# A nanobody against an MmcQ/YjbR family DNA-binding protein

Here is our target, an MmcQ/YjbR family protein from Bacteroidota: MNIEEAREYCLSLKNVTECFPFDDVSLVFKVEGKMFLLLPLDTVEPCVSLKCSTDYIEDLRERYMAVEGAWHFNKKYWNTIYLDRDMPDSEIKHWIHHSYREVIAKLPKKIREAYENE

And here is the starting nanobody: EVQLVESGGGLVQPGGSLRLSCAASGFTINRNFIIGWVRRAPGKGEELVARLVLILSLTSYADSVKGRFTISADISKNTAYLQMNSLRVEDTAVYYCARYTPRGPPRRGGEKYWGQGTLVTVSS

Structure prediction before any mutation:
């Protein structure tokens, strides 16, 4: 998977916006104002940083060479996935969607109801 | 030698327009670059007003200029541009062209390179 495809998939999700809140080269995707994915534009090896449930986060790091704890984020909740290593594109999209859902799960009930079918 | 040379600044009345140019030499603008326009006004510090991510064809703008400024590049002329419309007194600043490149993996923040700047003065 490349960064163009990763961006396209993020933007296909309901009510996703993109911005540069930290620096000039870190593209961030948000839902309801909350970050669920960071896409650095200045790396030679394409990667994303995303939120992951504590139920899976360590298992993914053990199973895949593509997965490690995120730099500059709380490694308890955030993984970095390298897009061009041993994880298939369909599974990368799964974990992108998982991060989106993890962020939505912490929103107020009134807001979460808009995303029940997403 | 890598150089960015800004031009097109000057004195303009409020509501007017200017087009800034950024001529690159010592390298060729290609899809691996991020091009930016940064301005410095007295008392305000640095503001990134426009960004073009060439590989994504993605433009973004500071809220202060959104809808009034347009960033573009012409690869055949090795030049980037900032079209500034509906200019306001608060747009008065020295405008710099900036280039960002990957430095190698893993890293954060590209190598940033600036030109000498071009002065834009907006006054009655």
């Amino acid at each position: 998977m490349n960064i163009e495809e990763a961006r396209e998939y993020c933007l296909s999700l309901k009510n996703v916006t993109e911005c540069f809140p930290f620096d000039d080269v870190s593209l961030v995707f948000k839902v309801e104002g909350k970050m669920f994915l960071l896409l650095p534009l200045d790396t030679v090896e394409p990667c994303v940083s995303l939120k992951c449930s504590t139920d899976y986060i360590e298992d993914l790091r053990e199973r895949y060479m593509a997965v490690e704890g995120a730099w500059h984020f709380n490694k308890k909740y955030w993984n970095t996935i390298y897009l061009d290593r041993d994880m298939p594109d369909s599974e990368i999209k799964h974990w992108i969607h998982h991060s989106y859902r993890e962020v939505i799960a912490k929103l107020p009930k009134k807001i979460r109801e808009a995303y029940e079918n997403e | 030698e890598v150089q960015l040379v800004e031009s097109g600044g000057g004195l303009v009345q409020p509501g007017g327009s200017l087009r800034l140019s950024c001529a690159a030499s010592g390298f060729t603008i290609n899809r691996n670059f991020i091009i930016g326009w940064v301005r410095r006004a007295p008392g305000k510090g640095e503001e990134l007003v426009a960004r073009l991510v060439l590989i994504l064809s993605l433009t973004s703008y500071a809220d202060s200029v959104k809808g009034r400024f347009t960033i573009s590049a012409d690869i055949s002329k090795n030049t980037a541009y900032l079209q500034m419309n509906s200019l306001r007194v608060e747009d008065t600043a020295v405008y710099y062209c900036a280039r960002y490149t990957p430095r190698g993996p893993p890293r954060r923040g590209g190598e940033k390179y600036w030109g000498q700047g071009t002065l834009v003065t907006v006054s009655s």

The target site combines a helix bearing Ile3, Glu4 and Arg7, a hydrophobic patch around Phe20, Val25 and Leu41, and loops carrying Asp24, Asp42, Trp71 and His72. Numbering is sequential along each chain, with no antibody scheme.

Every structure and binding outcome here is computed, not measured. Each step makes swaps in the best nanobody so far, which we call the parent.

## The target's loops and the neighbouring patch

We begin in CDR3 with R108H, which shows better predicted binding and becomes the parent. Arg108 only grazes the target's Asp42 and Trp71, whereas histidine settles against its His72. A compact ring may suit that aromatic neighbour.

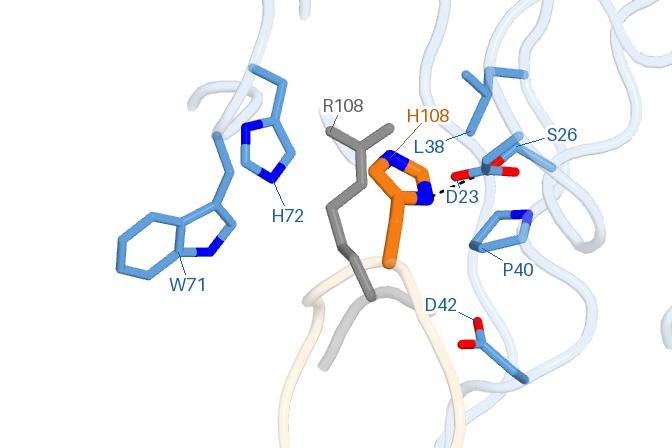
R108H, with the old side chain gray, the new one orange, and target residues including Trp71 and His72 blue. The close-ups each come from a single predicted structure, whose polar contacts are dashed; the description keeps to bonds found in a majority of the models.

With I34F, G104M and G109T, predicted affinity falls sharply. In the parent, CDR1's Ile34 rests on target Val25 and Leu41, Gly104 brushes target Thr43 and Val44, and Gly109's backbone hydrogen-bonds to target Asp42. The variant has no reliable placement, so crowding by the larger side chains is only a guess.

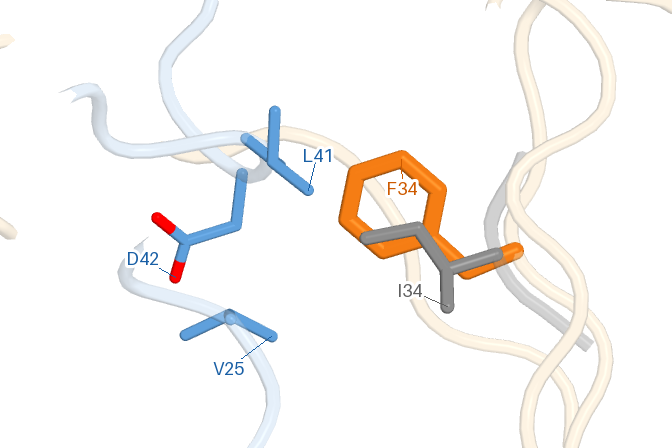
I34F beside target Val25, Leu41 and Asp42.

For I55Y, L58H and R103S, the prediction is a large setback, again without a dependable pose. The parent's CDR2 lays Ile55 on the target helix and Leu58 on target Phe20 and Leu27, while Arg103 pairs backbones with target Asp42 and Val44. Any of these contacts could be disturbed.

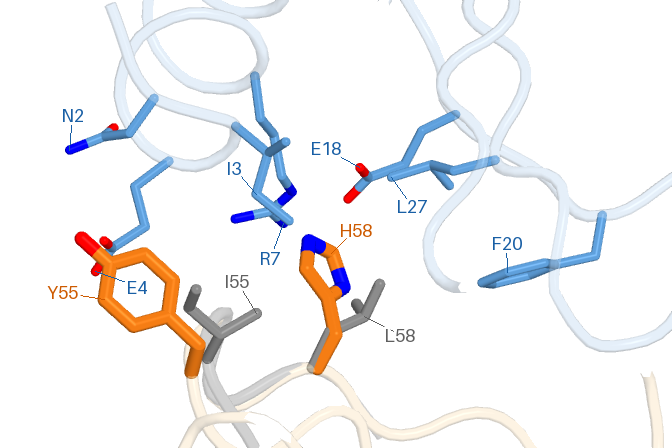
I55Y and L58H overlaid on the parent's pose, near target Ile3, Glu4, Phe20 and Leu27.

By the model's reckoning, the F33S, T101V and G110P variant is a far stronger binder than the parent, and we carry it forward. Position 33 still has no steady contact, and 101 still skims target Asp42. Proline at 110 trades glycine's backbone hydrogen bond to Asp42 for packing against target Asp23 and Val25, and may stiffen CDR3.

Elsewhere, binder Ile34 and Arg103 gain packing against target Asp42, and binder Leu56 reaches target Leu41. Binder Arg51 loses its salt bridge to target Asp24, and Pro102 eases off target Val44. We cannot credit any single swap.

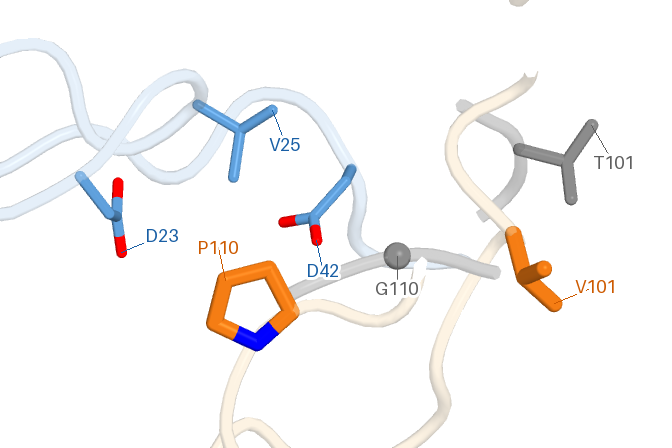
G110P and T101V with target Asp23, Val25 and Asp42.

G104L seems not to matter for predicted binding, so the parent stays. Leucine leans on target Val44, which glycine hardly reaches, but binder Arg107 loses contact with target Trp71. Perhaps the two changes cancel.

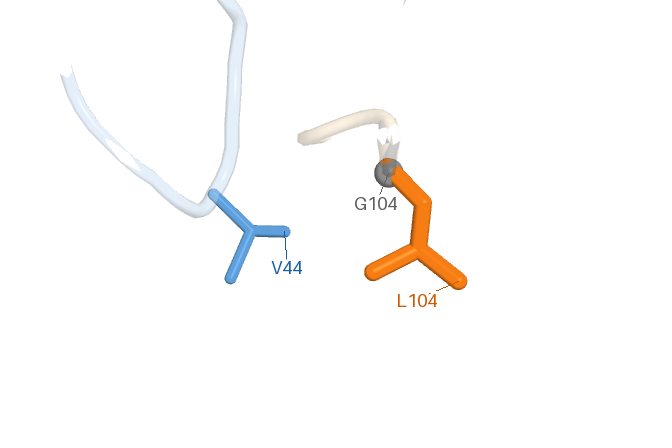
G104L beside target Val44.

## The helix and the Asp24 loop

The L56W and R107V variant shows much poorer predicted binding. The parent's Leu56 nestles among target Ile3, Glu4, Arg7 and Leu41, and its Arg107 lies against target Trp71. Tryptophan may be too bulky, or valine too short, but we have no trustworthy pose to check.

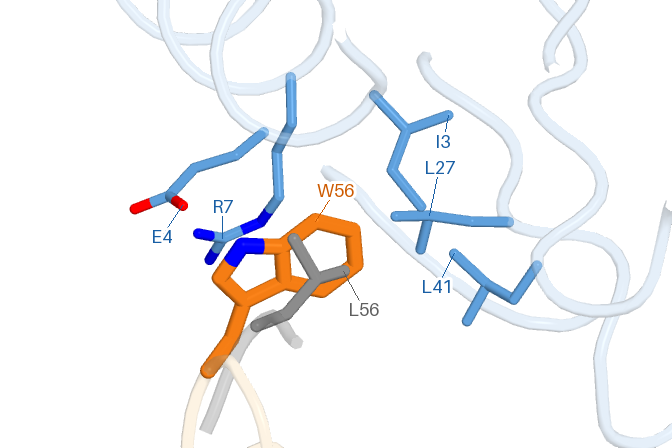
L56W among target Ile3, Glu4, Arg7 and Leu41.

As a result of I34V, R51E and L58K, computed affinity drops steeply, and the binder's placement becomes uncertain. All three original residues touch the hydrophobic patch, and CDR2's Arg51 also hydrogen-bonds to the backbone of target Asp24. Glutamate might repel that aspartate, lysine would bring charge to target Phe20, and valine offers less packing surface.

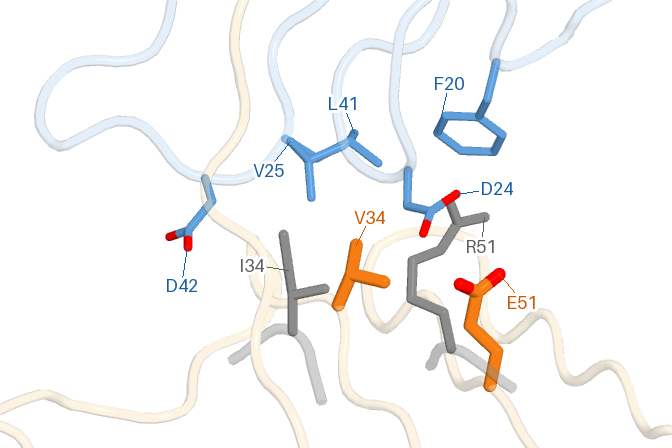
I34V and R51E with target Phe20, Asp24, Val25 and Leu41.

Pairing L56W with P106V amounts to a large predicted setback, with no clear pose. In the parent, Leu56 sits against the helix, while Pro106 touches target Trp71 and hydrogen-bonds through its backbone to target His72. Tryptophan at 56 now looks suspect, although neither step isolates it.

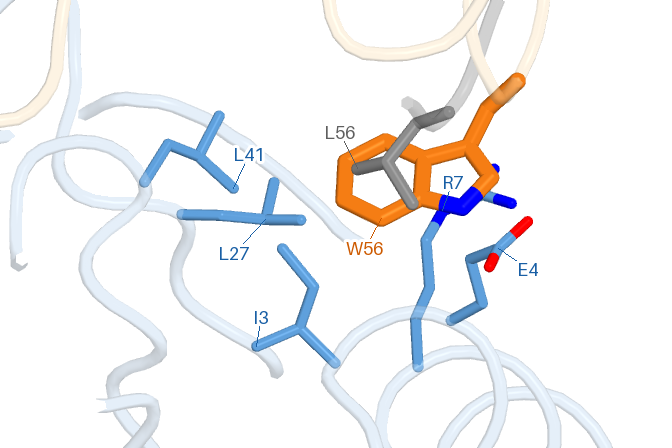
L56W near target Ile3, Arg7, Leu27 and Leu41.

The model rates the Y100N and G104A variant a far weaker binder than the parent and cannot place it with confidence. Gly104 scarcely meets the target, but Tyr100 covers target Asp24 and Val25 and hydrogen-bonds to the aspartate. Asparagine probably lacks the reach to do both jobs, though alanine could also alter the loop.

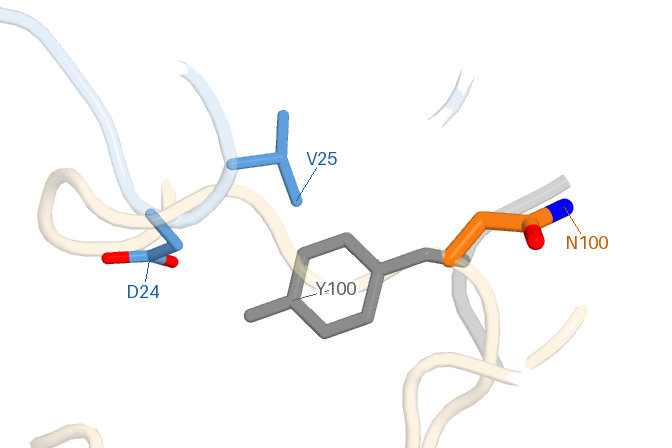
Y100N overlaid on the parent's pose, with target Asp24 and Val25.

Together, R31Q, L56I and R107K seem to hurt predicted binding. Isoleucine keeps leucine's partners, and lysine stays on target Trp71 while adding a backbone hydrogen bond to target His72. Glutamine in CDR1, however, gives up Arg31's salt bridge to target Glu4, a plausible source of the loss.

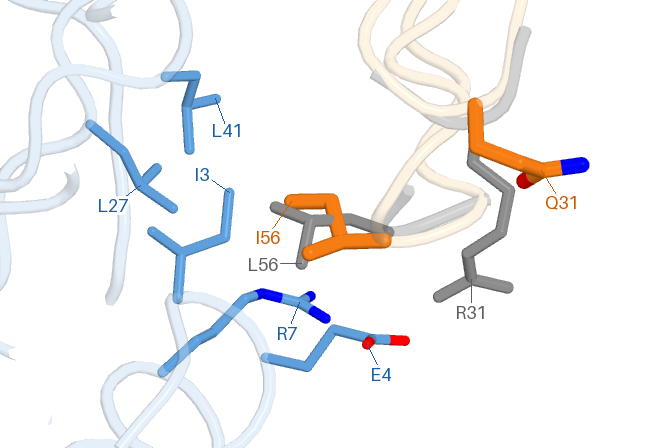
L56I and R31Q with target Ile3, Glu4, Arg7 and Leu41.

The I55R and P102K variant shows better predicted binding and is our new parent. Where Ile55 simply touches target Glu4, arginine forms a salt bridge with it and also contacts target Ile3, while binder Arg31 loses its own bridge. Lys102 turns proline's glancing contacts into packing against target Asp42 and a hydrogen bond to the backbone of target Leu41. Both swaps put positive charge near acidic residues, and either may help.

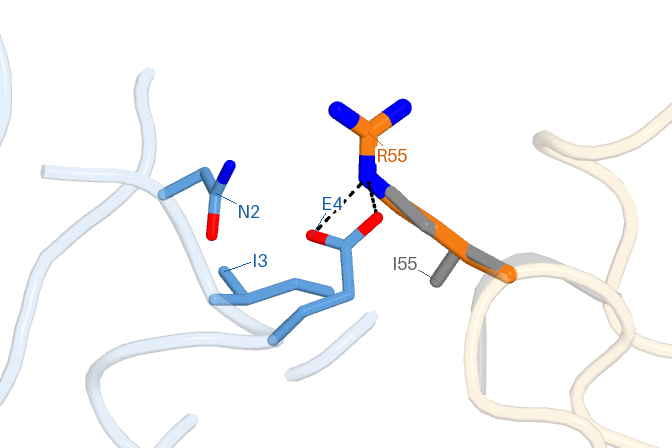
I55R beside target Asn2, Ile3 and Glu4.

## The edges of CDR3

With V101R alone, expected affinity decreases greatly. Both side chains make only marginal contact with target Asp42, so the contacts don't explain it. A long, charged residue might unsettle the loop's own structure.

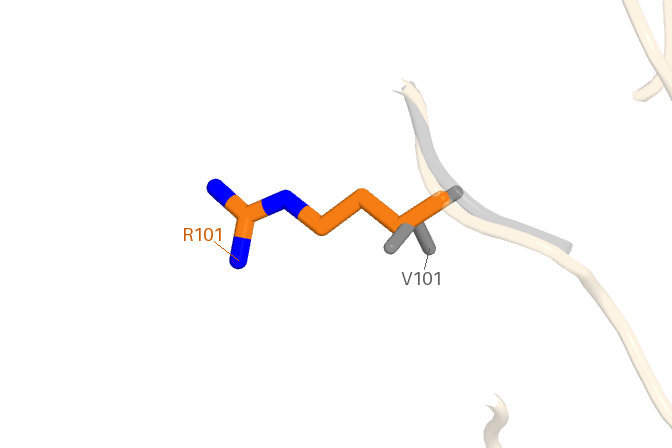
V101R, with no target residue near enough to draw.

For P105S and G109K, the prediction is an improvement, and we keep both. Pro105 rests on target Trp71, whereas serine merely brushes target Thr43, and binder Pro106 also leaves Trp71. Position 109 has no steady partner before or after. These contacts leave the gain unexplained.

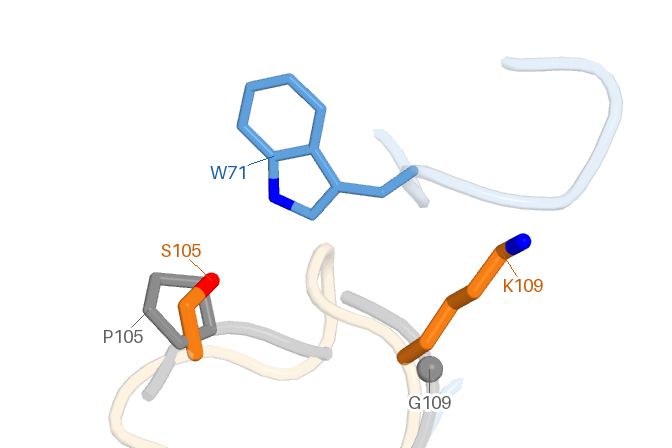
P105S and G109K with target Trp71.

## The Phe20 patch and its acidic neighbours

By the model's reckoning, V53F with L58W makes a far weaker binder than the parent. Yet CDR2 touches more: position 53 adds target Phe20 and Val25 to Leu41, and 58 adds target Leu27 to Phe20. Binder Arg103 even gains a hydrogen bond to target Ser26. The large rings may strain the fit, and we see that extra contacts need not improve a design.

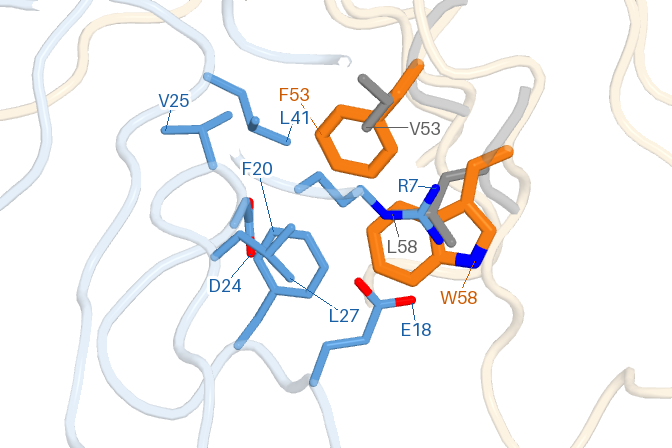
L58W and V53F with target Phe20, Val25, Leu27 and Leu41.

L58Y and R103S seem to hurt predicted binding badly. Tyrosine meets target Phe20 as leucine does. Serine preserves the backbone pairing with target Asp42 and Val44, but loses arginine's salt bridge to Asp42 and its packing there and on target Thr43. Binder Arg107 also loses its hydrogen bond to target His72. Arg103's side chain probably matters, though tyrosine may share the blame.

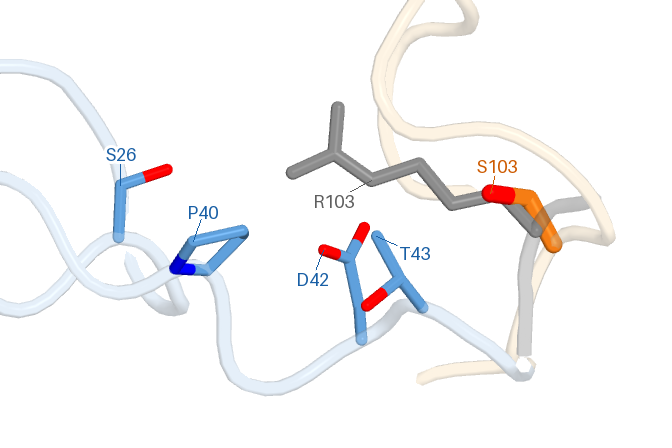
R103S with target Ser26, Pro40, Asp42 and Thr43.

The L58R and Y100H variant shows far poorer modelled binding and docks differently. Position 58 leaves target Phe20 to hydrogen-bond with the backbone of target Asp84 and Arg85. Position 100 abandons target Asp24 and Val25, also for Arg85. Leucine, tyrosine or both may therefore anchor the parent's orientation.

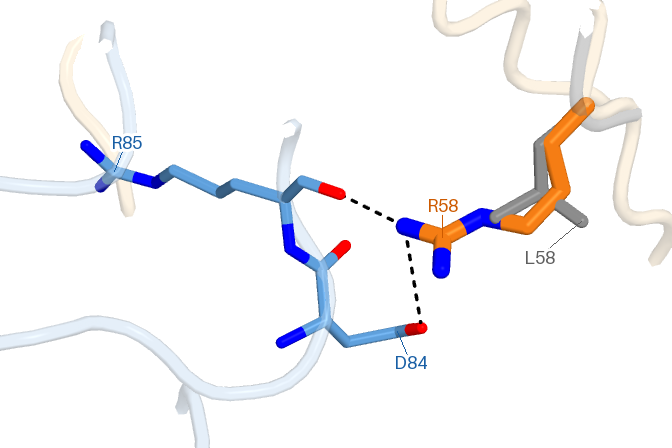
L58R near target Asp84 and Arg85, with the parent overlaid on the variant's pose.

As a result of Y100T, G104S and R107T, predicted affinity decreases sharply, and the parent stands. Thr100 contacts target Val25 and Asp42 but lacks tyrosine's hydrogen bond to target Asp24. Position 104 still grazes target Val44, and Thr107 keeps target Trp71 without the bond to His72. Binder Ile34 and Pro106 lose some packing too, so the damage may be spread out.

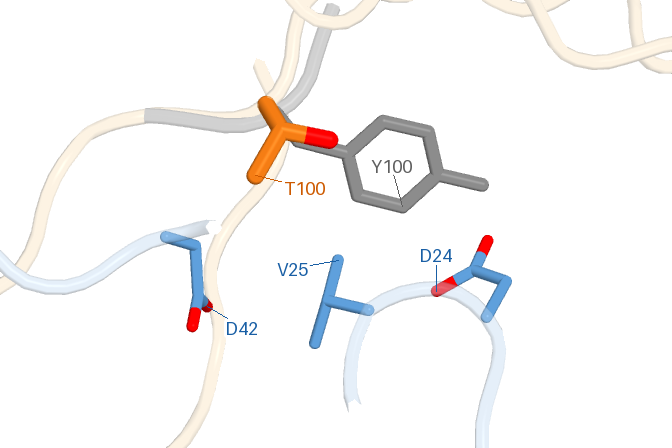
Y100T with target Asp24, Val25 and Asp42.

## The whole interface

Our best design carries F33S, I55R, T101V, P102K, P105S, R108H, G109K and G110P. It has a confidently modelled interface and is predicted to bind far better than the start.

Here is its sequence: EVQLVESGGGLVQPGGSLRLSCAASGFTINRNSIIGWVRRAPGKGEELVARLVLRLSLTSYADSVKGRFTISADISKNTAYLQMNSLRVEDTAVYYCARYVKRGSPRHKPEKYWGQGTLVTVSS

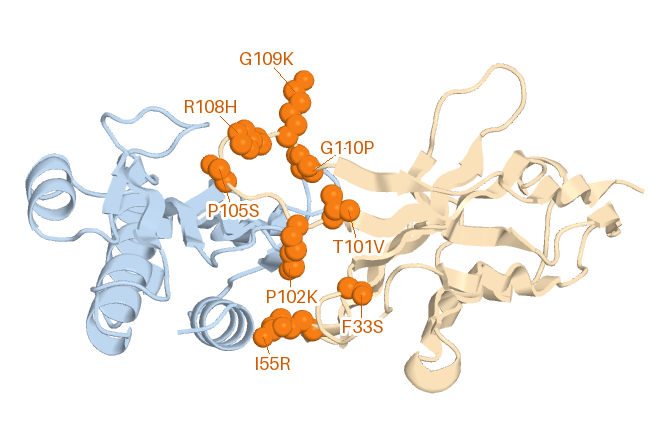
The final complex, with the target pale blue, the binder pale orange and the swapped side chains as orange spheres.

So what does this target want? On its hydrophobic patch, the predictions favor moderately sized aliphatic side chains: the binder's Ile34, Val53, Leu56 and Leu58. Around that, they favor positive charge and hydrogen-bond donors facing the acids. In the final model, binder Arg31 and Arg55 both bridge to target Glu4. Binder Arg51, Tyr100 and Lys112 engage target Asp24, and binder Lys102 and Arg103 hold the target's Asp42 loop. The favored CDR3 also has Pro110 against target Asp23 and Val25, with Pro106, Arg107 and His108 toward the target's Trp71 and His72 loop.

The predictions disfavor arginine at binder position 101. They also disfavor variants that put rings or charges at those aliphatic positions, replace Tyr100, or remove arginine from 31 or 103. Those warnings come from combined swaps, so we should hold each one more loosely.